The binder covered a surface of short strands and loops, with a largely nonpolar patch flanked by charged residues, on the periplasmic component of a bacterial ABC-type sugar transport system. All structures and outcomes described here were computed, and none was tested by experiment.

Target sequence: MRTLAELVDTREPGWPLVEQMIEAATNRVEVLPAEPEDGARALVGIQVTTRSPMGAMAYRTGGLLVDHGWMRILGAGSARLPRDLARWNFPSGLPHAPRLPGAFLVADDVLGGFFAMNGGAFEGPMGNVFYFAPDTLVWEDLGRGYTDFLEFVFLGDLAKFYEGSRWAGWEEEVHRLSGDHAFSFHPFLFAASEGGIEGRSRRAVAIEELWNLHANDHRAQR

Starting minibinder, 66 residues: MKAKDLTEEELEEIYERAFNGDPEARRILGEVALEVAPGYDDPEDVVDELLPFENIEALMKALRKR

Modelled complex:
């Protein structure tokens, strides 16, 4: 396990790149603050250097709220996003009992979708970001690494990506939601519903509940 | 170094050494993992970003299929 001093590249080349990408964003992006001790803990907890955008995200941000908070990019944690890359992925501390063996969870959304980098958990290229789609219950290869995934989040057509999944007034409702919550729909998004998304009821629940219910391969053992 | 130059037993040893911080093992593992990580150009970035959560058995499986 490398120390904080070994993980911090003194030039921190990852952060200027991320900062520049955020400045160029056409989507709404809010950078949440990180306390220095939280950034240090997150970086040490994931063992990635600040050479990369991922290390910069963990070290310099409390995470990002995208599109009124619809999508959450994890960082060091903050009051409005009280989860961090290290504790979410390695609740028992690296390398023990990861939340998803062979993957690294980097983001999620208010539908209970999850974004994870492939380290062997999925069929497909190592390092690609996969999306767990709550309407199909399948991990899909997005064909992008972490940096390209951030570019998609900042510049991509999110309305098209989430077409059919947004309801009237979603912006204000999502803005009020804490970053550790998402919506549980009834009927569930993978079940048929007349009237599409507007025909379903929804309730805010902890994102970990949706993880355990839909995405976690081990929940069948409970 | 290329994956074809290593047995699976040698790769497991290199993986363990890289996980424990051996700089040469980290360089070798990065070069090998790059063969199955097409989104990367630099082996240093591969090992830096992926090693913490990479599954060695899955890496060997991916190398067999390529």
């Amino acid at each position: 396990m490398r120390t904080l001093a070994e993980l911090v590249d003194t030039r921190e080349p990852g952060w200027p790149l991320v900062e520049q990408m955020i400045e160029a964003a056409t989507n709404r992006v809010e950078v949440l603050p990180a306390e220095p001790e939280d950034g240090a803990r997150a970086l040490v907890g994931i063992q990635v250097t600040t050479r990369s955008p991922m290390g910069a995200m963990a070290y310099r941000t409390g995470g990002l709220l995208v599109d009124h908070g619809w999508m959450r990019i994890l960082g060091a944690g903050s009051a409005r996003l009280p989860r961090d890359l290290a504790r979410w992925n390695f609740p028992s501390g690296l390398p023990h009992a990861p939340r998803l063996p062979g993957a690294f969870l980097v983001a999620d959304d208010v539908l209970g979708g999850f974004f994870a980098m492939n380290g062997g958990a999925f069929e497909g290229p190592m390092g690609n970001v996969f999306y767990f789609a709550p309407d199909t219950l399948v991990w899909e290869d997005l064909g992008r690494g972490y940096t390209d995934f951030l570019e998609f989040v900042f510049l991509g057509d999110l309305a098209k990506f989430y077409e059919g999944s947004r309801w009237a007034g979603w912006e204000e409702e999502v803005h009020r939601l804490s970053g550790d919550h998402a919506f549980s729909f009834h009927p569930f998004l993978f079940a048929a519903s007349e009237g599409g998304i507007e025909g379903r009821s929804r309730r805010a629940v902890a994102i970990e509940e949706l993880w355990n219910l839909h995405a976690n391969d081990h929940r069948a053992q409970r | 170094m290329k994956a074809k130059d290593l047995t699976e037993e040698e790769l497991e040893e290199i993986y363990e050494r890289a996980f424990n911080g051996d700089p040469e093992a980290r360089r070798i593992l990065g070069e090998v993992a790059l063969e199955v990580a097409p989104g990367y150009d630099d082996p240093e970035d591969v090992v830096d970003e992926l090693l913490p959560f990479e599954n060695i058995e899955a890496l060997m499986k991916a190398l067999r299929k390529r």

The patch included target Ala103, Phe104 and Met117, beside a loop running through Gly119 and Met126. Target Arg2, Thr49 and Arg51 formed a polar edge facing the binder's acidic third helix. In each round, a script changed the best binder so far, called the template, and the variant was compared with it.

Round 1 changed phenylalanine 19 to tryptophan in the first helix and proline 38 to tryptophan in a loop. The original residues lay against target Pro95 and Pro125, respectively. Swapped into the template, the changes greatly impaired predicted binding. The variant could not be placed reliably on the target. One or both indole rings may have been too bulky.

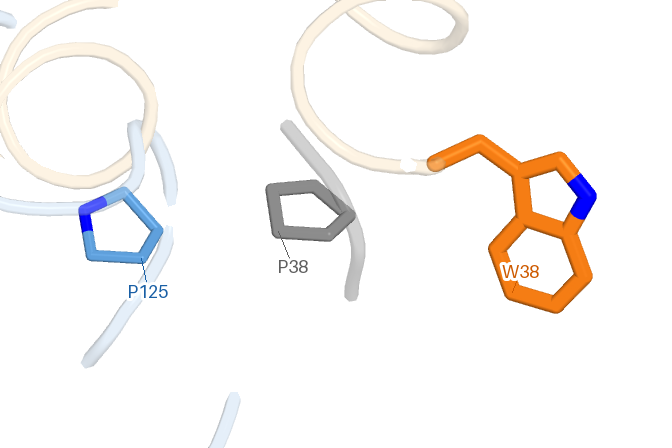
Proline 38 to tryptophan near target Pro125, overlaid on the template's pose, with the old side chain gray, the new one orange and the target blue. Throughout, dashed lines are the polar contacts of just the one model drawn; the discussion ignores those that don't recur across predictions.

Round 2 changed glycine 39 to asparagine, at a loop position with no consistent target contact. The predicted outcome for engagement of the target was essentially no change, and the template was retained. Asn39 hydrogen-bonded to target Asn128 and rested against Arg144, but these added contacts brought no evident benefit.

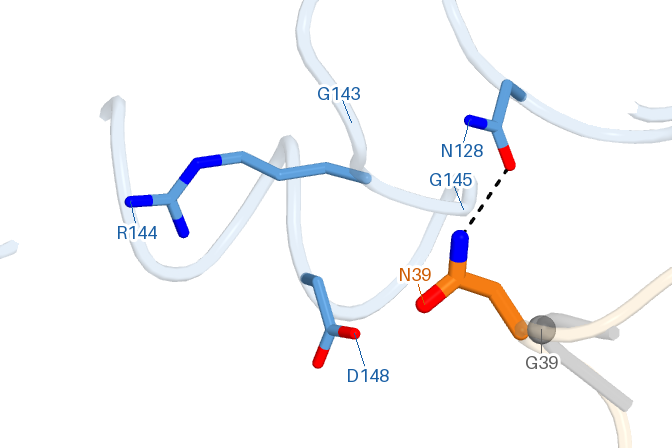
Glycine 39 to asparagine, with target Asn128, Arg144 and Asp148.

Round 3 changed phenylalanine 53 to asparagine and lysine 65 to arginine. From its loop, Phe53 had touched target Ala103, Phe104, Met117 and Gly119, while Lys65 in the fourth helix had formed a salt bridge with target Glu123. With these changes, predicted binding weakened sharply, and no dependable arrangement of the complex emerged. Since arginine kept the positive charge, loss of the aromatic ring seemed the likelier cause, although it was not tested separately.

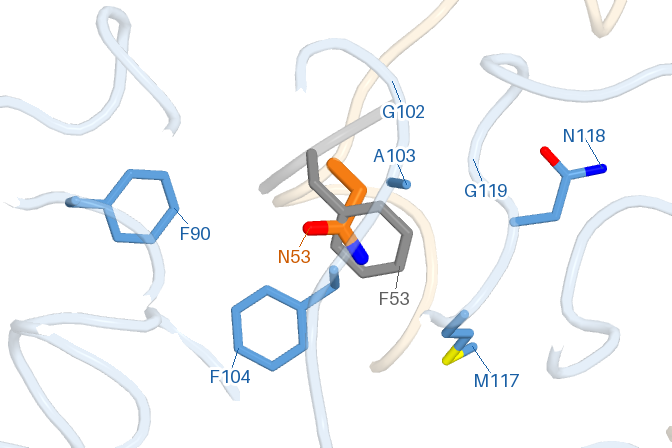
Phenylalanine 53 to asparagine, with target Ala103, Phe104 and Met117.

Round 4 changed phenylalanine 19 to asparagine and glutamate 54 to lysine. Phe19 had rested on target Pro95, and the loop residue Glu54 had only grazed target Gly119. In this variant, the modelled association was weaker than in the template. Lys54 reached target Gly119 and Met126, whereas Asn19 made no lasting contact. The lost ring packing may have outweighed anything the lysine added.

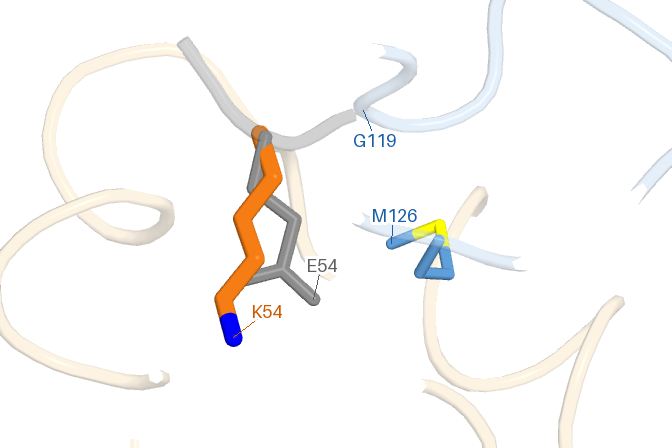
Glutamate 54 to lysine, with target Gly119 and Met126.

Round 5 changed proline 38 to tyrosine and phenylalanine 53 to methionine, replacing the residues on target Pro125 and the nonpolar patch. Engineered into the template, the pair loosened predicted binding severely. The binder's position became uncertain. Flexible methionine may have been a poor substitute for a flat ring, or the loop may have needed proline's rigidity.

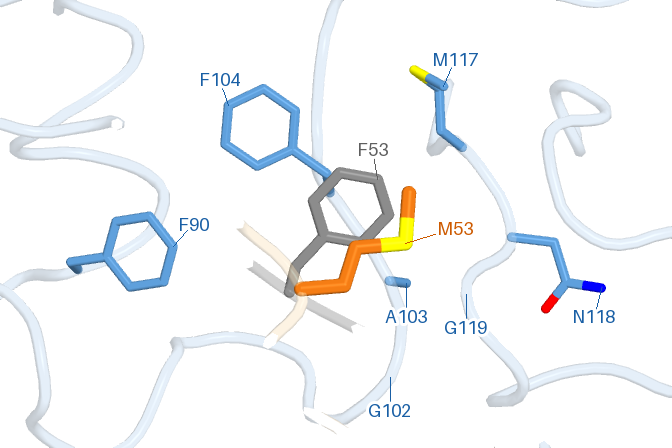
Phenylalanine 53 to methionine, with target Phe90, Phe104 and Met117.

Round 6 changed glutamate 49 to aspartate in the third helix and leucine 59 to asparagine in the fourth. The old side chains had touched target Ser52 and Met126, respectively. This combination worsened predicted binding considerably and gave no trustworthy model of the complex. Both replacements favor helices less, and asparagine is a poor partner for methionine, so either change could have contributed.

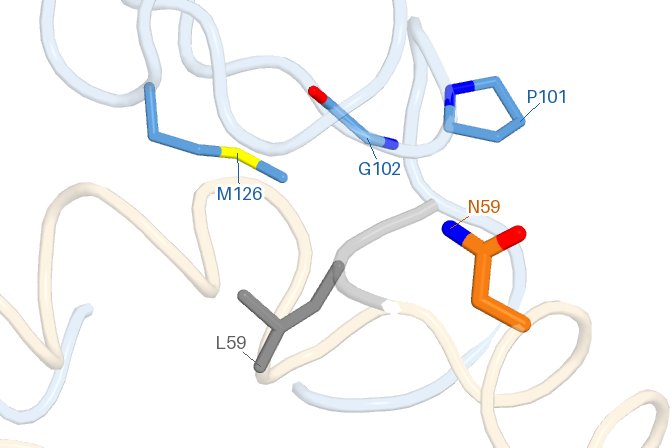
Leucine 59 to asparagine, overlaid on the template's pose, with target Pro101, Gly102 and Met126.

Round 7 changed asparagine 55 to lysine, in a loop where its backbone hydrogen-bonded to that of target Gly119. The computed outcome for engagement was a large loss. Lys55 kept that bond and touched target Gly102, but target Met126 lost both its backbone hydrogen bond to binder Val36 and its contact with binder Leu59. Asparagine may therefore have helped seat the binder against this target loop.

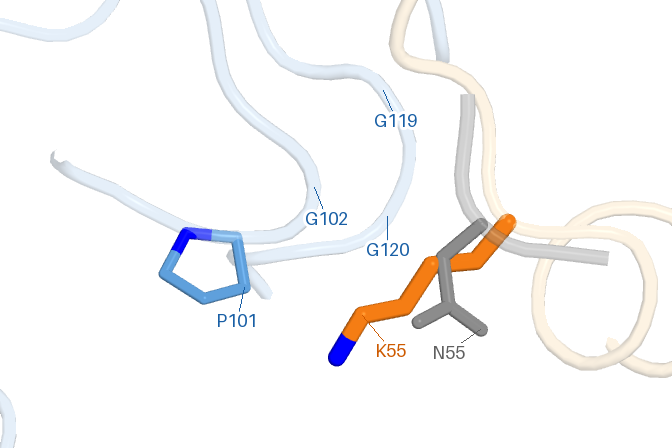
Asparagine 55 to lysine, with target Gly102, Gly119 and Gly120.

Round 8 changed glutamate 49 to glutamine and phenylalanine 53 to glutamate, at the contacts with target Ser52 and the nonpolar patch. With both in place, modelled binding weakened greatly. No convincing placement was found, plausibly because burying a carboxylate among nonpolar groups is costly, though the glutamine may also have mattered.

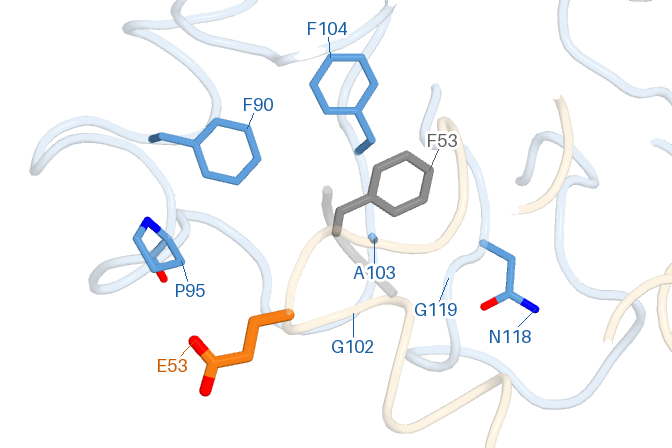
Phenylalanine 53 to glutamate, overlaid on the template's pose, with target Ala103, Phe104 and Gly119.

Round 9 changed only phenylalanine 53 to valine, replacing the ring that spanned the patch. In this variant, the predicted association was far weaker than in the template. Val53 still touched target Ala103 and Phe104 but fell short of Met117 and Gly119, and a new contact between binder Leu50 and target Met117 did not compensate. The site appeared to need the ring's size and shape as well as its hydrophobicity.

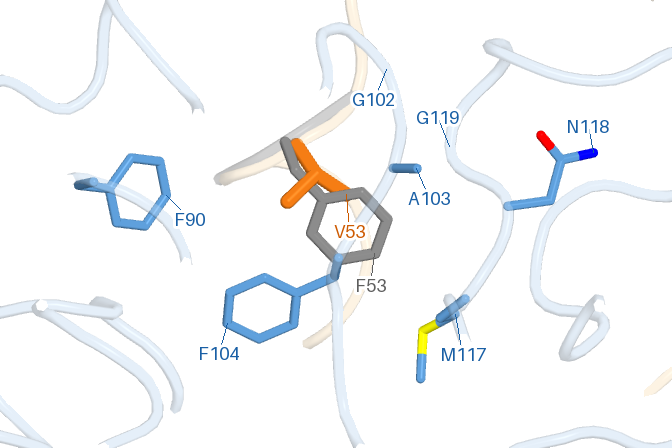
Phenylalanine 53 to valine, with target Ala103, Phe104, Met117 and Gly119.

Round 10 changed glutamate 54 to valine, where the acid had just brushed target Gly119. Swapped into the template, the change boosted predicted binding and was carried forward. Val54 settled against target Gly119, although binder Glu44 lost its salt bridge to target Arg51. A compact nonpolar side chain probably lay against glycine more readily than a hydrated carboxylate did.

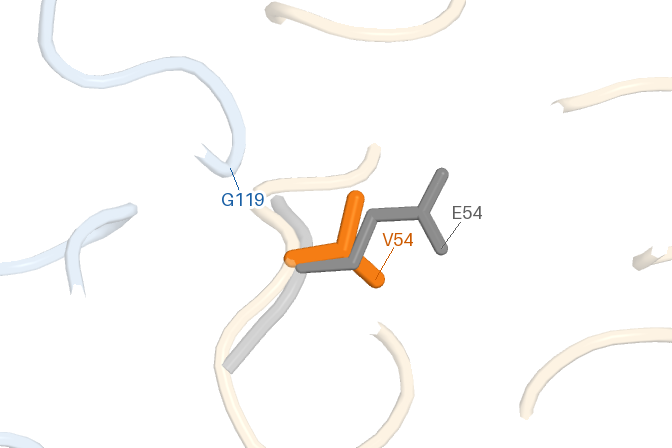
Glutamate 54 to valine, with target Gly119.

Round 11 changed tyrosine 40 to histidine and aspartate 42 to tyrosine, within one loop. Tyr40 had leaned on target Gly127, and Asp42 had formed a salt bridge with target Arg51. The predicted outcome for engagement was a heavy loss. Neither replacement held a target contact, and binder Glu49 left target Ser52, although binder Phe19 reached target Leu94. The lost packing, the lost charge pairing or both could have been responsible.

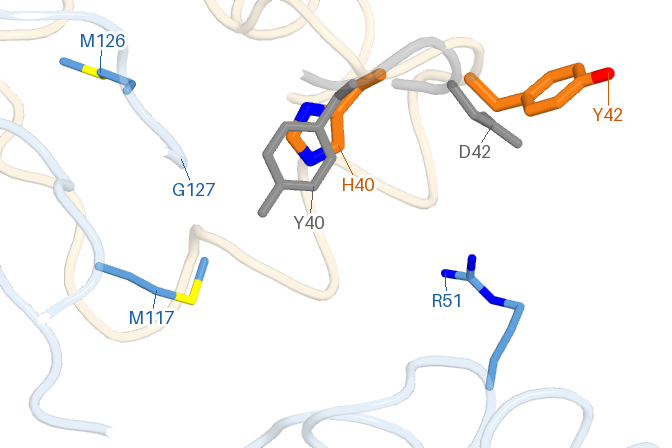
Tyrosine 40 to histidine and aspartate 42 to tyrosine, with target Arg51, Met126 and Gly127.

Round 12 changed glutamate 49 to proline, at the contact with target Ser52. With proline, predicted binding held about steady, and the change was not adopted. Pro49 touched target Met117, and binder Tyr40 and Asp48 gained hydrogen bonds to the target's Gly127 backbone and Ser52, respectively. Binder Leu50 lost contact with target Met126, so gains and losses may have cancelled.

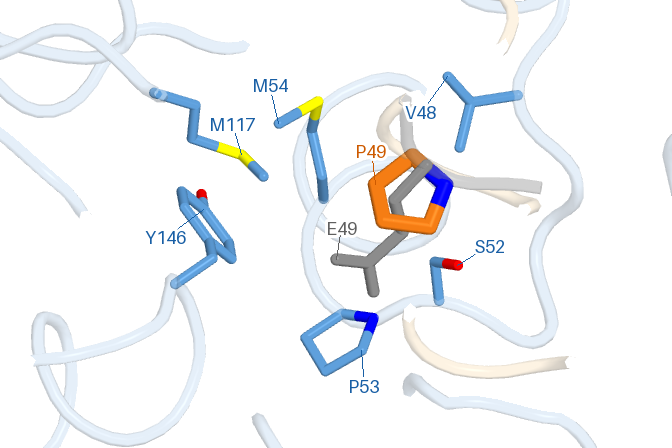
Glutamate 49 to proline, with target Ser52, Pro53 and Met117.

Round 13 changed arginine 26 to glutamine in the second helix and aspartate 48 to tyrosine in the third. Arg26 had sat near the like charge of target Arg2, while Asp48 had formed a salt bridge with that arginine and hydrogen bonds to the side chain and backbone of target Thr49. Engineered into the template, the changes greatly loosened modelled binding. Tyr48 lay against target Thr49 and Arg51 without those polar bonds, and Gln26 scarcely reached target Arg2. Losing the aspartate's network probably outweighed any relief of repulsion.

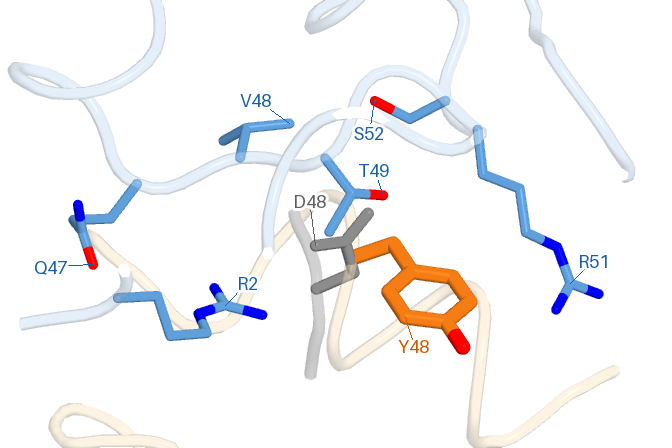
Aspartate 48 to tyrosine, with target Arg2, Thr49 and Arg51.

Round 14 changed aspartate 48 to asparagine and alanine 58 to histidine. Asp48 had linked target Arg2 and Thr49, and Ala58 in the fourth helix had rested on target Gly120. This pairing worsened predicted binding. Asn48 still hydrogen-bonded to the side chain of target Thr49 but lost the backbone bond and the salt bridge, while His58 added a hydrogen bond to the backbone of target Gly120. The result again suggested a role for the negative charge, without excluding a cost from histidine.

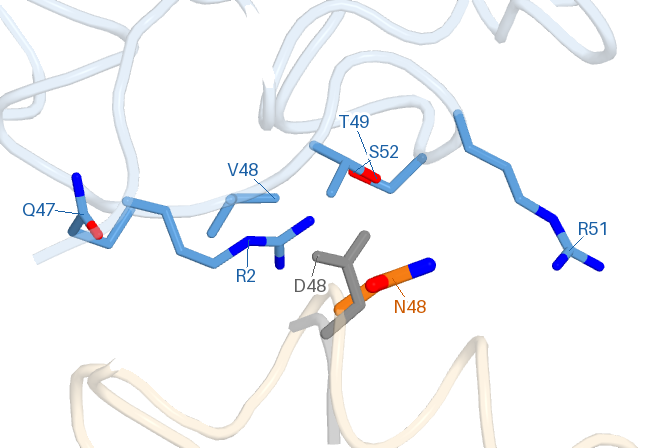
Aspartate 48 to asparagine, with target Arg2, Thr49 and Ser52.

Round 15 changed tyrosine 15 to phenylalanine and glycine 39 to asparagine. Tyr15 in the first helix had touched and hydrogen-bonded to target His96, while Gly39 had no regular partner. In this variant, the computed association was stronger than in the template, and both changes were kept. Phe15 made no persistent contact, and Asn39 again met target Asn128 and Arg144. Binder Phe19 gained target Leu94, while binder Leu59 lost target Met126. Because Asn39 alone had been neutral on the earlier template, the contacts did not clearly explain the gain.

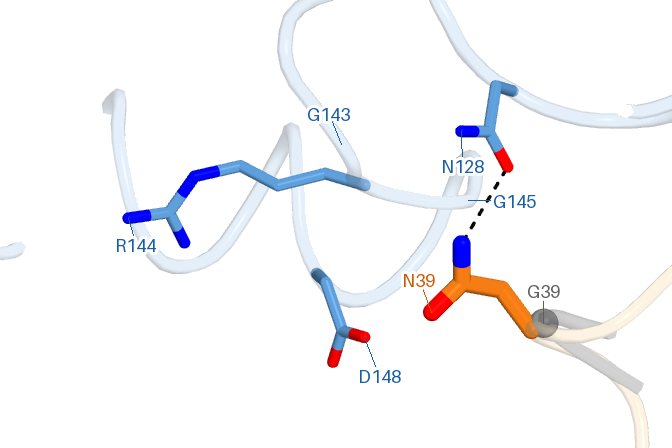
Glycine 39 to asparagine, with target Asn128, Arg144 and Gly145.

Round 16 changed valine 36 to isoleucine in the second helix and leucine 50 to phenylalanine in the third. Both had touched target Met126, with Val36 also bonding to its backbone and Leu50 reaching target Gly127. Swapped into the template, the changes severely impaired predicted binding. The new residues kept those contacts, but binder Ala37 and Val54 parted from target Met126 and Gly119, and binder Asp48 lost its bond to the backbone of target Thr49. The added bulk may have pushed neighboring residues off the surface.

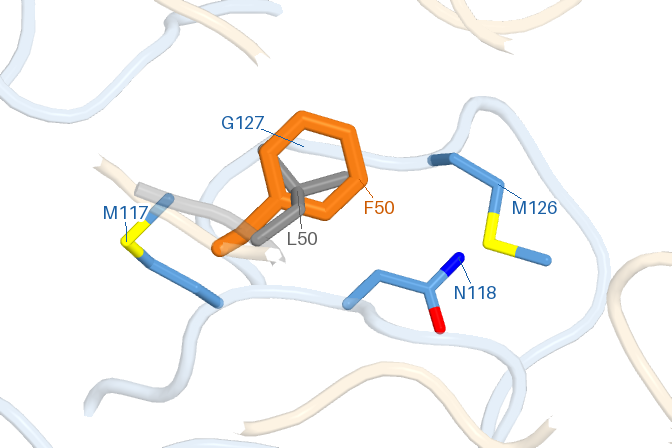
Leucine 50 to phenylalanine, with target Met117, Met126 and Gly127.

Round 17 changed proline 52 to methionine and methionine 60 to isoleucine. The loop residue Pro52 had touched target Ile46, Gln47 and Leu94, whereas Met60 in the fourth helix had no stable target contact. The predicted outcome for engagement was a large improvement, and both changes were kept. Met52 lay against target Gln47 and Leu94. Binder Phe53 gained a backbone hydrogen bond with target Gly102, and binder Leu59 regained target Met126, though binder Phe19 lost target Met1 and Leu94. Removing proline may have freed the loop to form that bond, but Ile60 could also have altered the binder's internal packing.

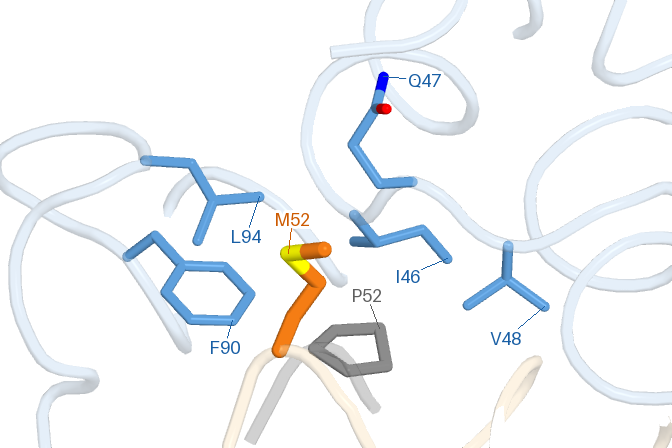
Proline 52 to methionine, with target Ile46, Gln47 and Leu94.

This variant was the best overall and was predicted to bind far better than the starting design. It carried tyrosine 15 to phenylalanine, glycine 39 to asparagine, proline 52 to methionine, glutamate 54 to valine and methionine 60 to isoleucine.

Final sequence: MKAKDLTEEELEEIFERAFNGDPEARRILGEVALEVAPNYDDPEDVVDELLMFVNIEALIKALRKR

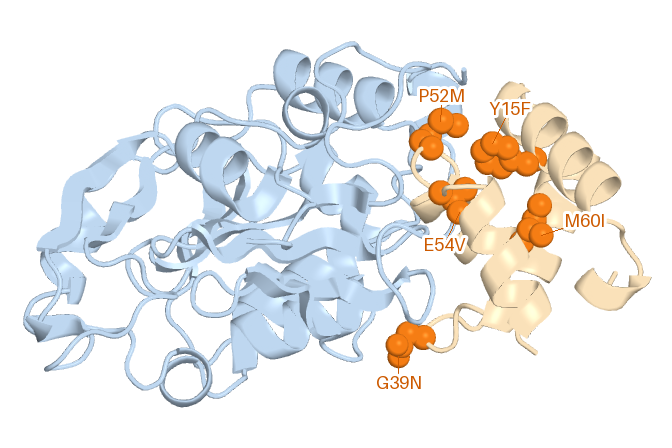
The final complex, with the target pale blue, the binder pale orange and side chains that differ from the start as orange spheres.

Taken together, the predictions favored a binder centered on Phe53, with its ring across target Ala103, Phe104, Met117 and Gly119. Beside it, they favored a compact nonpolar valine at 54, asparagine at 55 and, in combination with Ile60, methionine at 52. Backbone hydrogen bonds from binder positions 36, 53 and 55 joined this face to target Met126, Gly102 and Gly119. Paired changes gave less direct support for acids at binder positions 42 and 48, opposite target Arg51 and Arg2, for retaining binder Phe19, Pro38 and Tyr40, and for moderately sized aliphatic residues at 36, 50 and 59 around target Met126. The models disfavored a smaller or polar residue at 53, lysine at 55, and combinations that removed those acids or added bulk at 36 and 50.